Student: The target is a beta-L-arabinofuranosidase domain-containing protein from Actinomycetes: MVATLRVPSWAAGAAVVDRDGHRKAGPGSFSMRRRFSVGEEIHLDLPVAPRWTAADPRIDAVRGCVAVERGPLVLCVESTDIPGGPHVDHVRVDPDRPLRDDGAVTASGVLVEHTDAAWPYGQAGQRDRAGAPVRIPLVPYHSWAARGPSTMRVWLPTV

The starting binder is a nanobody: QVQLQESGGGLVQAGGSLRLSCAKSGRTLSIRRMGWFRQAPGKEREFVAAIIGSLGITNYADSVKGRFTILRDKGMNTAYLQMNSLEPEDTAVYYCAALGSEPDGDPLEYFWGQGTQVTVSS

Structure prediction before any mutation:
Amino acid sequence: MVATLRVPSWAAGAAVVDRDGHRKAGPGSFSMRRRFSVGEEIHLDLPVAPRWTAADPRIDAVRGCVAVERGPLVLCVESTDIPGGPHVDHVRVDPDRPLRDDGAVTASGVLVEHTDAAWPYGQAGQRDRAGAPVRIPLVPYHSWAARGPSTMRVWLPTV
Amino acid sequence: QVQLQESGGGLVQAGGSLRLSCAKSGRTLSIRRMGWFRQAPGKEREFVAAIIGSLGITNYADSVKGRFTILRDKGMNTAYLQMNSLEPEDTAVYYCAALGSEPDGDPLEYFWGQGTQVTVSS
């Protein structure tokens, strides 16, 4: 008997677990030919940790931005989650620092004062900070505005 | 203890080319981006070009697109600005800048060089 499992394109680190052990399975199809016992279970372990996705640099509106995905879900920043209440356009995320998933997905970043600057300016002879460090909660895009009126962003400018 | 040092400035005729270099020295930084700004006499400092992240995403001011190219040396902490088809309006002091932190440090900081003069004669 042949059993075929579909491995989603986002699941590069997937694994098949059965009575014979743990085997890696890449995106696409994974097939098994053997005798199966009644009630035997085969498990497909999918990697659902949050991950960074870079924007296509040929698209000017999102050039230099990143997004966060978790399994098949696209996440966003919602204005109700931003400390101090500024618009979502004040957020800059740091993709060189790890995403955290400890009950909620959060990203490291900063809040900037001026949203229209191509690069923050510093005073001559002094180092300037890019803004105070903050943890920014991320929610699934399909949940946007479930907690009332808000603004959101999927494509996040980086630090 | 982190220092950025520009070099490669000078006098050039309109239509000519220059290549600026910016070398980082001092302690190790985890650099998020490097870039170039310029300031002409009596004007505000303006953005010229940046190279962002390890993927090499580049951004340019509209006034220099197609003429200037920003590059970064993979094996060294050095950024370059290749400036072609120079115009008298490109005359300015050019400053190198970097955004980074110590590898285990917080927060992110901006670092600036001291500037190098570029003069484009008619």

How does it sit on the target?

Tutor: All structures and binding effects here come from computation, not measurement. Numbering runs sequentially along each chain, with no antibody scheme.

The binder's Arg33, Phe37, Ala50, Ala97, Leu99 and Tyr110 gather around target Trp119. In CDR3, the backbones of Leu108 and Tyr110 hydrogen-bond to those of target Ala130 and Asp128. CDR1's Arg32 forms salt bridges with target Asp94 and Asp96, while CDR2 lies against target Arg63 and Gly64.

Student: What happens with isoleucine in place of Ser101, arginine in place of Pro107 and lysine in place of Leu108, all in CDR3?

Tutor: That is expected to be a much weaker binder. The original residues meet target Arg97, Arg129 and Val159, respectively. The variant has no reliable pose, but added positive charge near those arginines may be unfavorable.

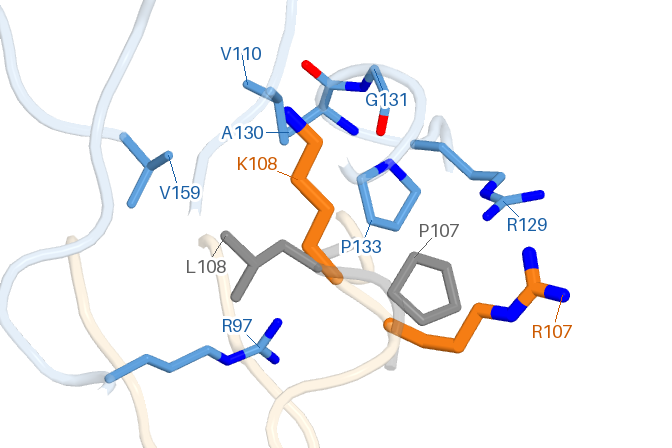
Lysine in place of Leu108 and arginine in place of Pro107, overlaid on the earlier pose near target Arg129 and Val159, with old side chains gray, new ones orange and target residues blue. Only one of the repeated predictions is pictured each time, with dashes for its possible hydrogen bonds; the discussion ignores those that don't recur across predictions.

Student: And arginine in place of Gly35, tryptophan in place of Ile57 and phenylalanine in place of Ser101?

Tutor: A far weaker binder is expected. CDR1's Gly35 grazes target Trp119, CDR2's Ile57 rests on target Arg63 and Gly64, and Ser101 hydrogen-bonds to target Arg97. Each mutation adds bulk, so crowding is plausible, though the new arrangement is uncertain.

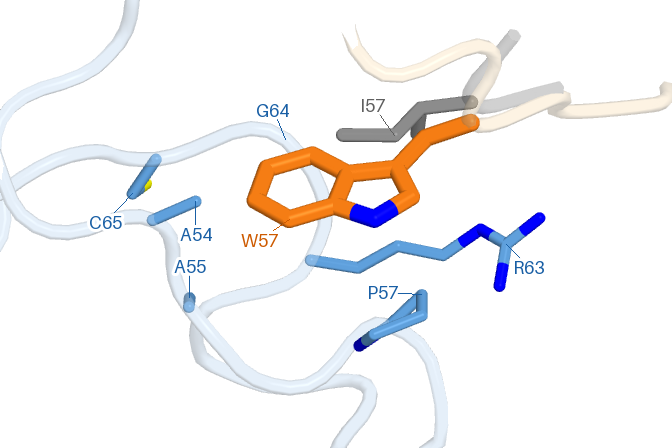
Tryptophan in place of Ile57, overlaid on the earlier pose beside target Arg63 and Gly64.

Student: What about threonine in place of Asp106 in CDR3?

Tutor: This alone is expected to make a much weaker binder. Asp106 only brushes target Arg97, and the variant cannot be placed with confidence. Losing a negative charge may matter, but the contacts don't explain so large an effect.

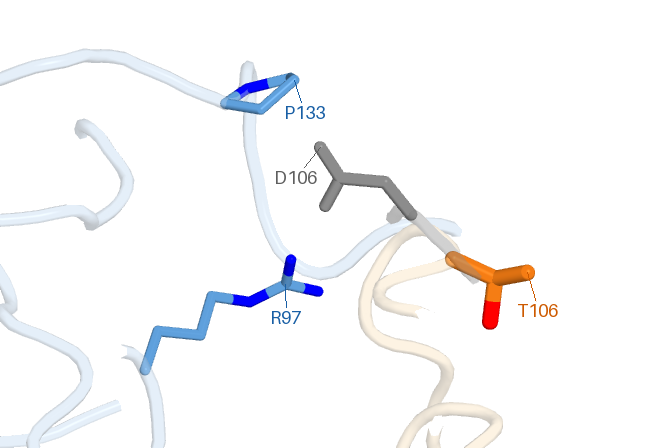
Threonine in place of Asp106, near target Arg97 and Pro133.

Student: How does arginine in place of Leu108 fare?

Tutor: It is expected to be a far weaker binder. Leucine lies against target Val159 while its backbone pairs with target Ala130. No dependable pose emerges, and a long, charged side chain probably suits this hydrophobic contact poorly.

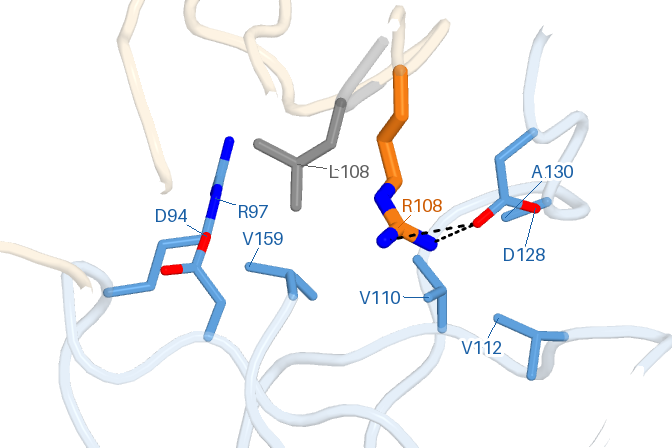
Arginine in place of Leu108, near target Ala130 and Val159.

Student: And tyrosine in place of Gly35?

Tutor: The prediction is a much weaker binder, with its placement unresolved. As with arginine earlier, there may be too little room beside target Trp119 for a large side chain.

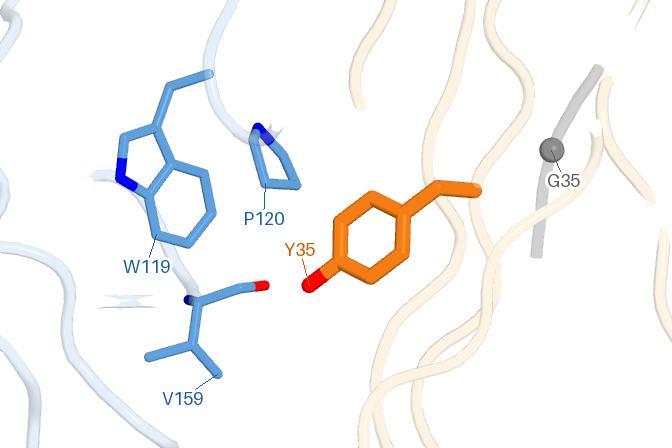
Tyrosine in place of Gly35, near target Trp119 and Pro120.

Student: The next step puts aspartate in place of Gly105, isoleucine in place of Leu108 and alanine in place of Phe111. What follows?

Tutor: These CDR3 mutations are expected to give a far weaker binder. Gly105 lightly touches target Arg97, Leu108 meets target Val159, and Phe111 leans on target Arg127. Altered packing or loop shape could be responsible, but there is no trustworthy pose to check.

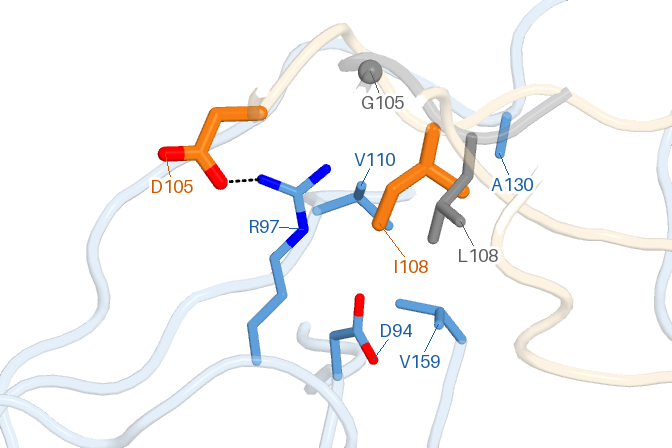
Isoleucine in place of Leu108 and aspartate in place of Gly105, near target Arg97, Ala130 and Val159.

Student: What of serine in place of Thr58, phenylalanine in place of Leu99 and glycine in place of Tyr110?

Tutor: Predicted binding is about the same, so the starting design remains the template, the one each step builds on. CDR2's Ser58 keeps the backbone hydrogen bond to target Arg63. Phe99 stays on target Trp119, trading target Val159 for Tyr121 and Ala130. Gly110 loses tyrosine's packing but retains the backbone bond to target Asp128. The larger Phe99 may offset that loss.

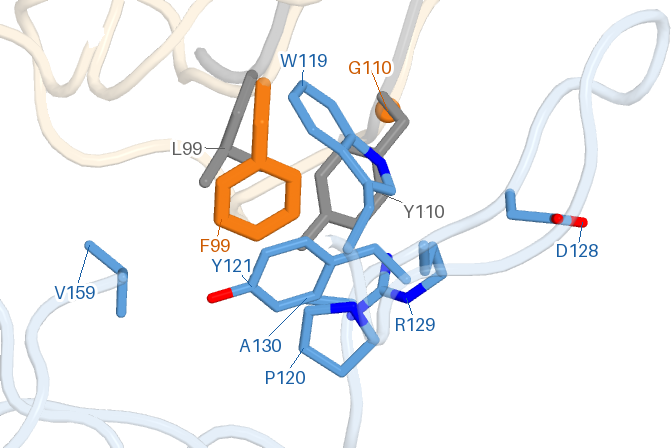
Glycine in place of Tyr110 and phenylalanine in place of Leu99, near target Trp119, Tyr121 and Asp128.

Student: And tyrosine in place of Asn59, leucine in place of Gly105 and tyrosine in place of Phe111?

Tutor: That combination is expected to be a much weaker binder. It replaces the CDR2 asparagine that hydrogen-bonds to target Arg63 and enlarges residues beside target Arg97 and Arg127. The new contacts are unclear, and no single mutation can be blamed.

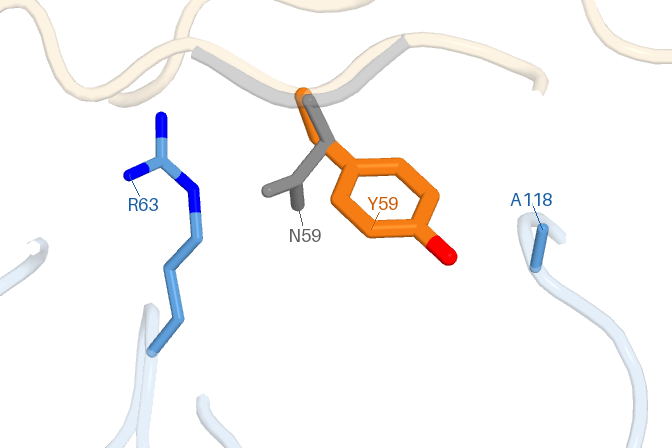
Tyrosine in place of Asn59, overlaid on the earlier pose near target Arg63 and Ala118.

Student: What about tyrosine in place of Arg33, tyrosine in place of Leu55 and asparagine in place of Tyr110?

Tutor: Expect a far weaker binder. Arg33 hydrogen-bonds to the backbone of target Thr158 and Val159 and, like Tyr110, presses on target Trp119. CDR2's Leu55 hardly reaches target Ala54. Disturbing the cluster around that tryptophan may be the cost, though the variant's pose is uncertain.

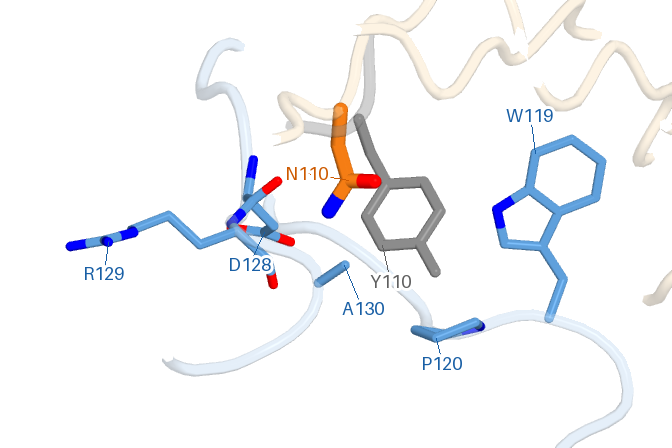
Asparagine in place of Tyr110, overlaid on the earlier pose near target Trp119 and Asp128.

Student: And asparagine in place of Ile52, serine in place of Gly105 and aspartate in place of Pro107?

Tutor: This is expected to be a stronger binder, and it becomes the template. In CDR2, Asn52 hydrogen-bonds to target Thr158, which isoleucine only grazes. Asp107 keeps proline's contact with target Arg129 and adds a salt bridge, while Ser105 still just brushes target Arg97. Nearby, binder Asp104 gains a salt bridge and a backbone hydrogen bond to target Arg97, and binder Asp106 bonds to target Ser108. Better polar pairing probably helps, though this step cannot divide the credit.

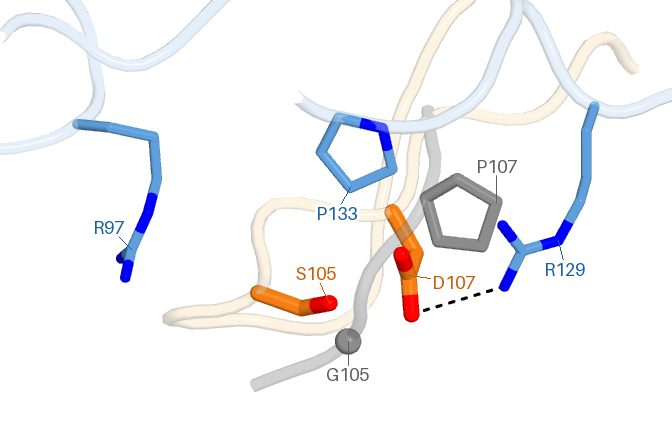
Aspartate in place of Pro107 and serine in place of Gly105, near target Arg97 and Arg129.

Student: On that template, what do methionine in place of Asn52, histidine in place of Asp106 and threonine in place of Asp107 do?

Tutor: They are expected to make a much weaker binder. Met52 loses the hydrogen bond to target Thr158, His106 the links to target Arg97 and Ser108, and Thr107 the salt bridge to target Arg129. Binder Asp104 also lets go of target Arg97. That suggests the polar network matters as a group.

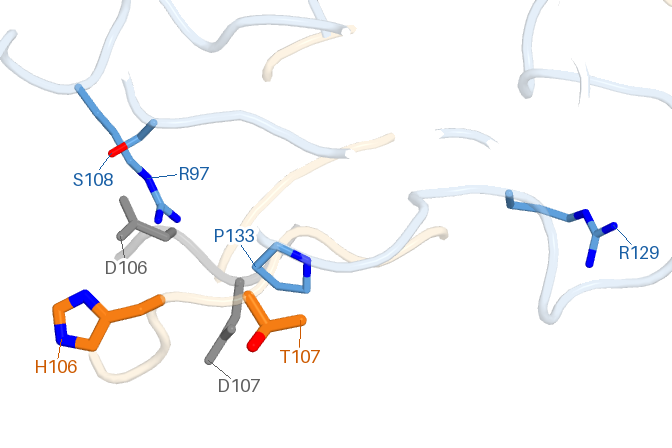
Histidine in place of Asp106 and threonine in place of Asp107, near target Arg97, Ser108 and Arg129.

Student: And asparagine in place of Arg32?

Tutor: A far weaker binder is predicted. Arg32 pairs with target Asp94 and Asp96 and contacts target Val159. The variant has no convincing pose, but short, neutral asparagine cannot form those salt bridges, which likely explains the loss.

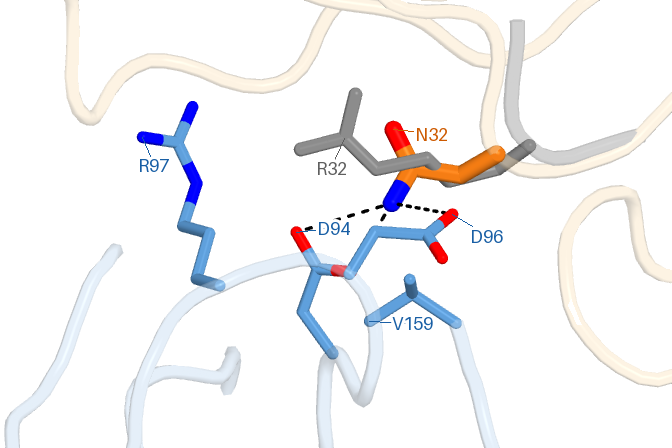
Asparagine in place of Arg32, near target Asp94 and Asp96.

Student: What about isoleucine in place of Tyr110?

Tutor: The result is expected to be a stronger binder and is carried forward as the template. Tyrosine contacts target Trp119, Pro120 and Ala130, whereas isoleucine fits against target Tyr121, Arg127, Asp128 and Arg129, preserving the backbone bond. Binder Asn59 and Trp112 gain contacts with target Ala118 and Gln123, respectively, while binder Arg45 leaves target Ala124. A compact hydrophobic side chain may let the surfaces settle together better.

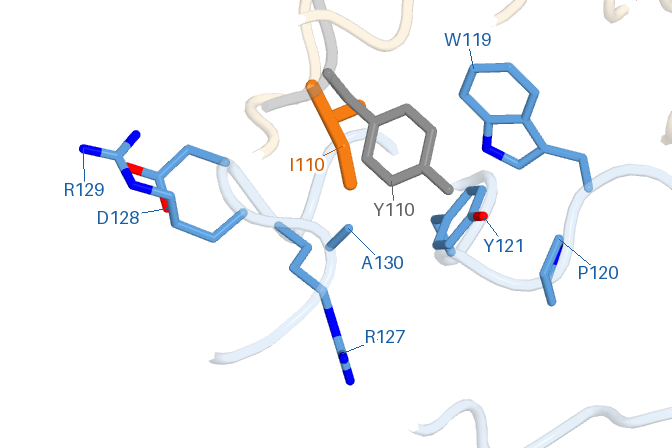
Isoleucine in place of Tyr110, near target Trp119, Tyr121 and Asp128.

Student: And valine in place of Leu55, arginine in place of Asn59 and glutamate in place of Leu108?

Tutor: Together they are expected to yield a much weaker binder. The template's residues rest on target Gly64, Ala118 and Val159, respectively, and their replacements cannot be located reliably. This fits a preference for leucine at binder position 108 without isolating it.

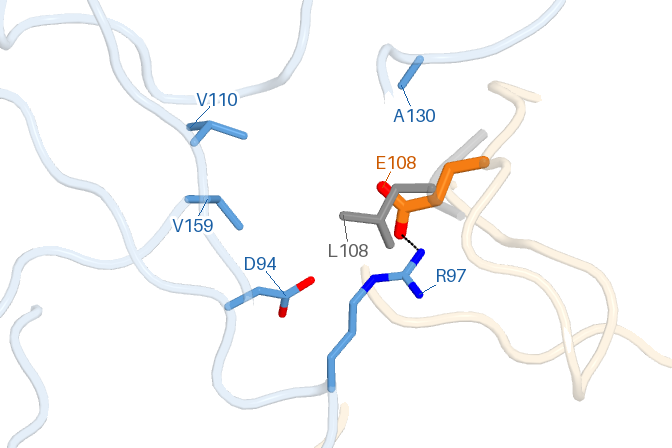
Glutamate in place of Leu108, near target Ala130 and Val159.

Student: How about tyrosine in place of Glu109 in CDR3?

Tutor: It is expected to be a weaker binder. Tyrosine lies against target Arg127 and Arg129 but gives up glutamate's salt bridge to the latter. Other contacts shift both ways, so the missing charge is a likely cause rather than a certain one.

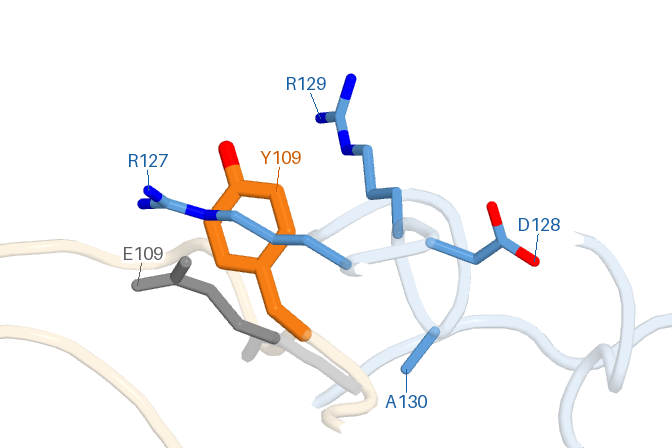
Tyrosine in place of Glu109, near target Arg127 and Arg129.

Student: And glycine in place of Ser105?

Tutor: This reversal is expected to bind about equally well, and the template keeps serine. Either residue scarcely touches target Arg97, although with glycine, binder Asp104 and Asp106 lose their salt bridges to it. Serine therefore seems to contribute little to the earlier gain, and those bridges may be dispensable.

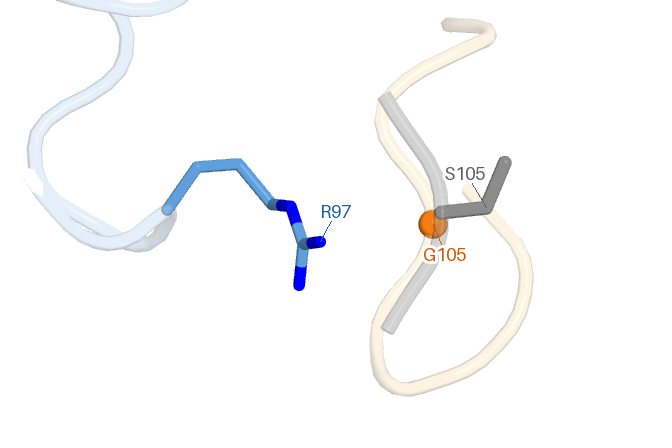
Glycine in place of Ser105, near target Arg97.

Student: What does glutamate in place of Asp104 do?

Tutor: Expected binding is essentially unchanged, so aspartate stays. Both make a backbone hydrogen bond and a salt bridge to target Arg97, suggesting this CDR3 position accepts either length of acid.

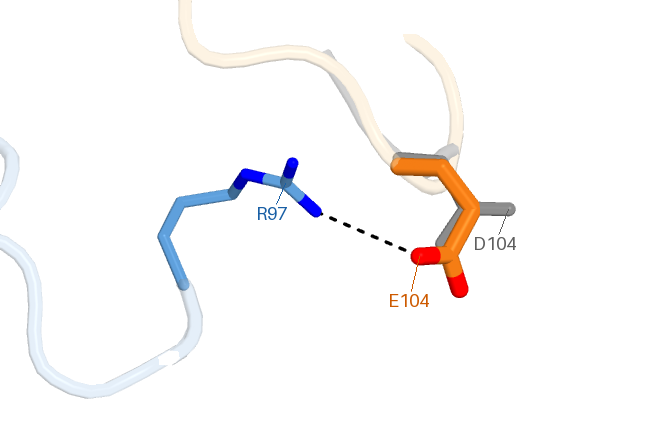
Glutamate in place of Asp104, near target Arg97.

Student: Which design comes out best overall?

Tutor: The one with asparagine in place of Ile52, serine in place of Gly105, aspartate in place of Pro107 and isoleucine in place of Tyr110. Its interface is confidently modelled, and it is expected to be a much stronger binder than the start: QVQLQESGGGLVQAGGSLRLSCAKSGRTLSIRRMGWFRQAPGKEREFVAAINGSLGITNYADSVKGRFTILRDKGMNTAYLQMNSLEPEDTAVYYCAALGSEPDSDDLEIFWGQGTQVTVSS

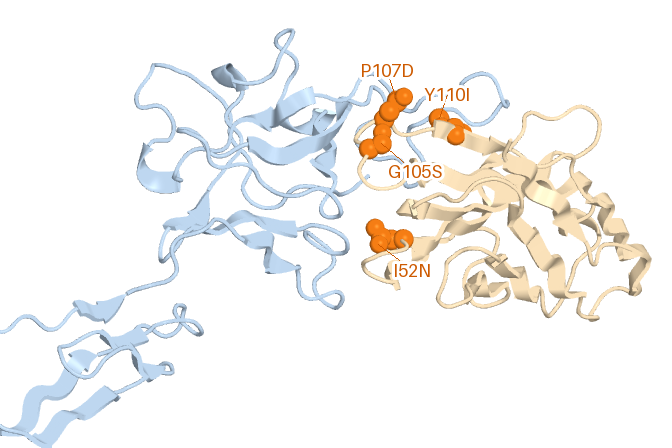
The whole final complex, with the target pale blue, the binder pale orange and side chains that differ from the start as orange spheres.

Student: So what does this target want from a binder?

Tutor: The predictions favor a hydrophobic cradle for target Trp119, built from binder Phe37, Phe47, Ala97 and Leu99. They favor arginine at binder position 32 for target Asp94 and Asp96, with binder Arg33 and Asn52 offering hydrogen bonds around target Thr158. In CDR3, they favor acids at 104, 106, 107 and 109 facing target Arg97 and Arg129, plus leucine at 108 and isoleucine at 110, where the backbones pair.

They argue against bulk at binder position 35, replacing binder Leu108, especially with arginine, and removing the charge from binder Arg32, Asp106 or Glu109.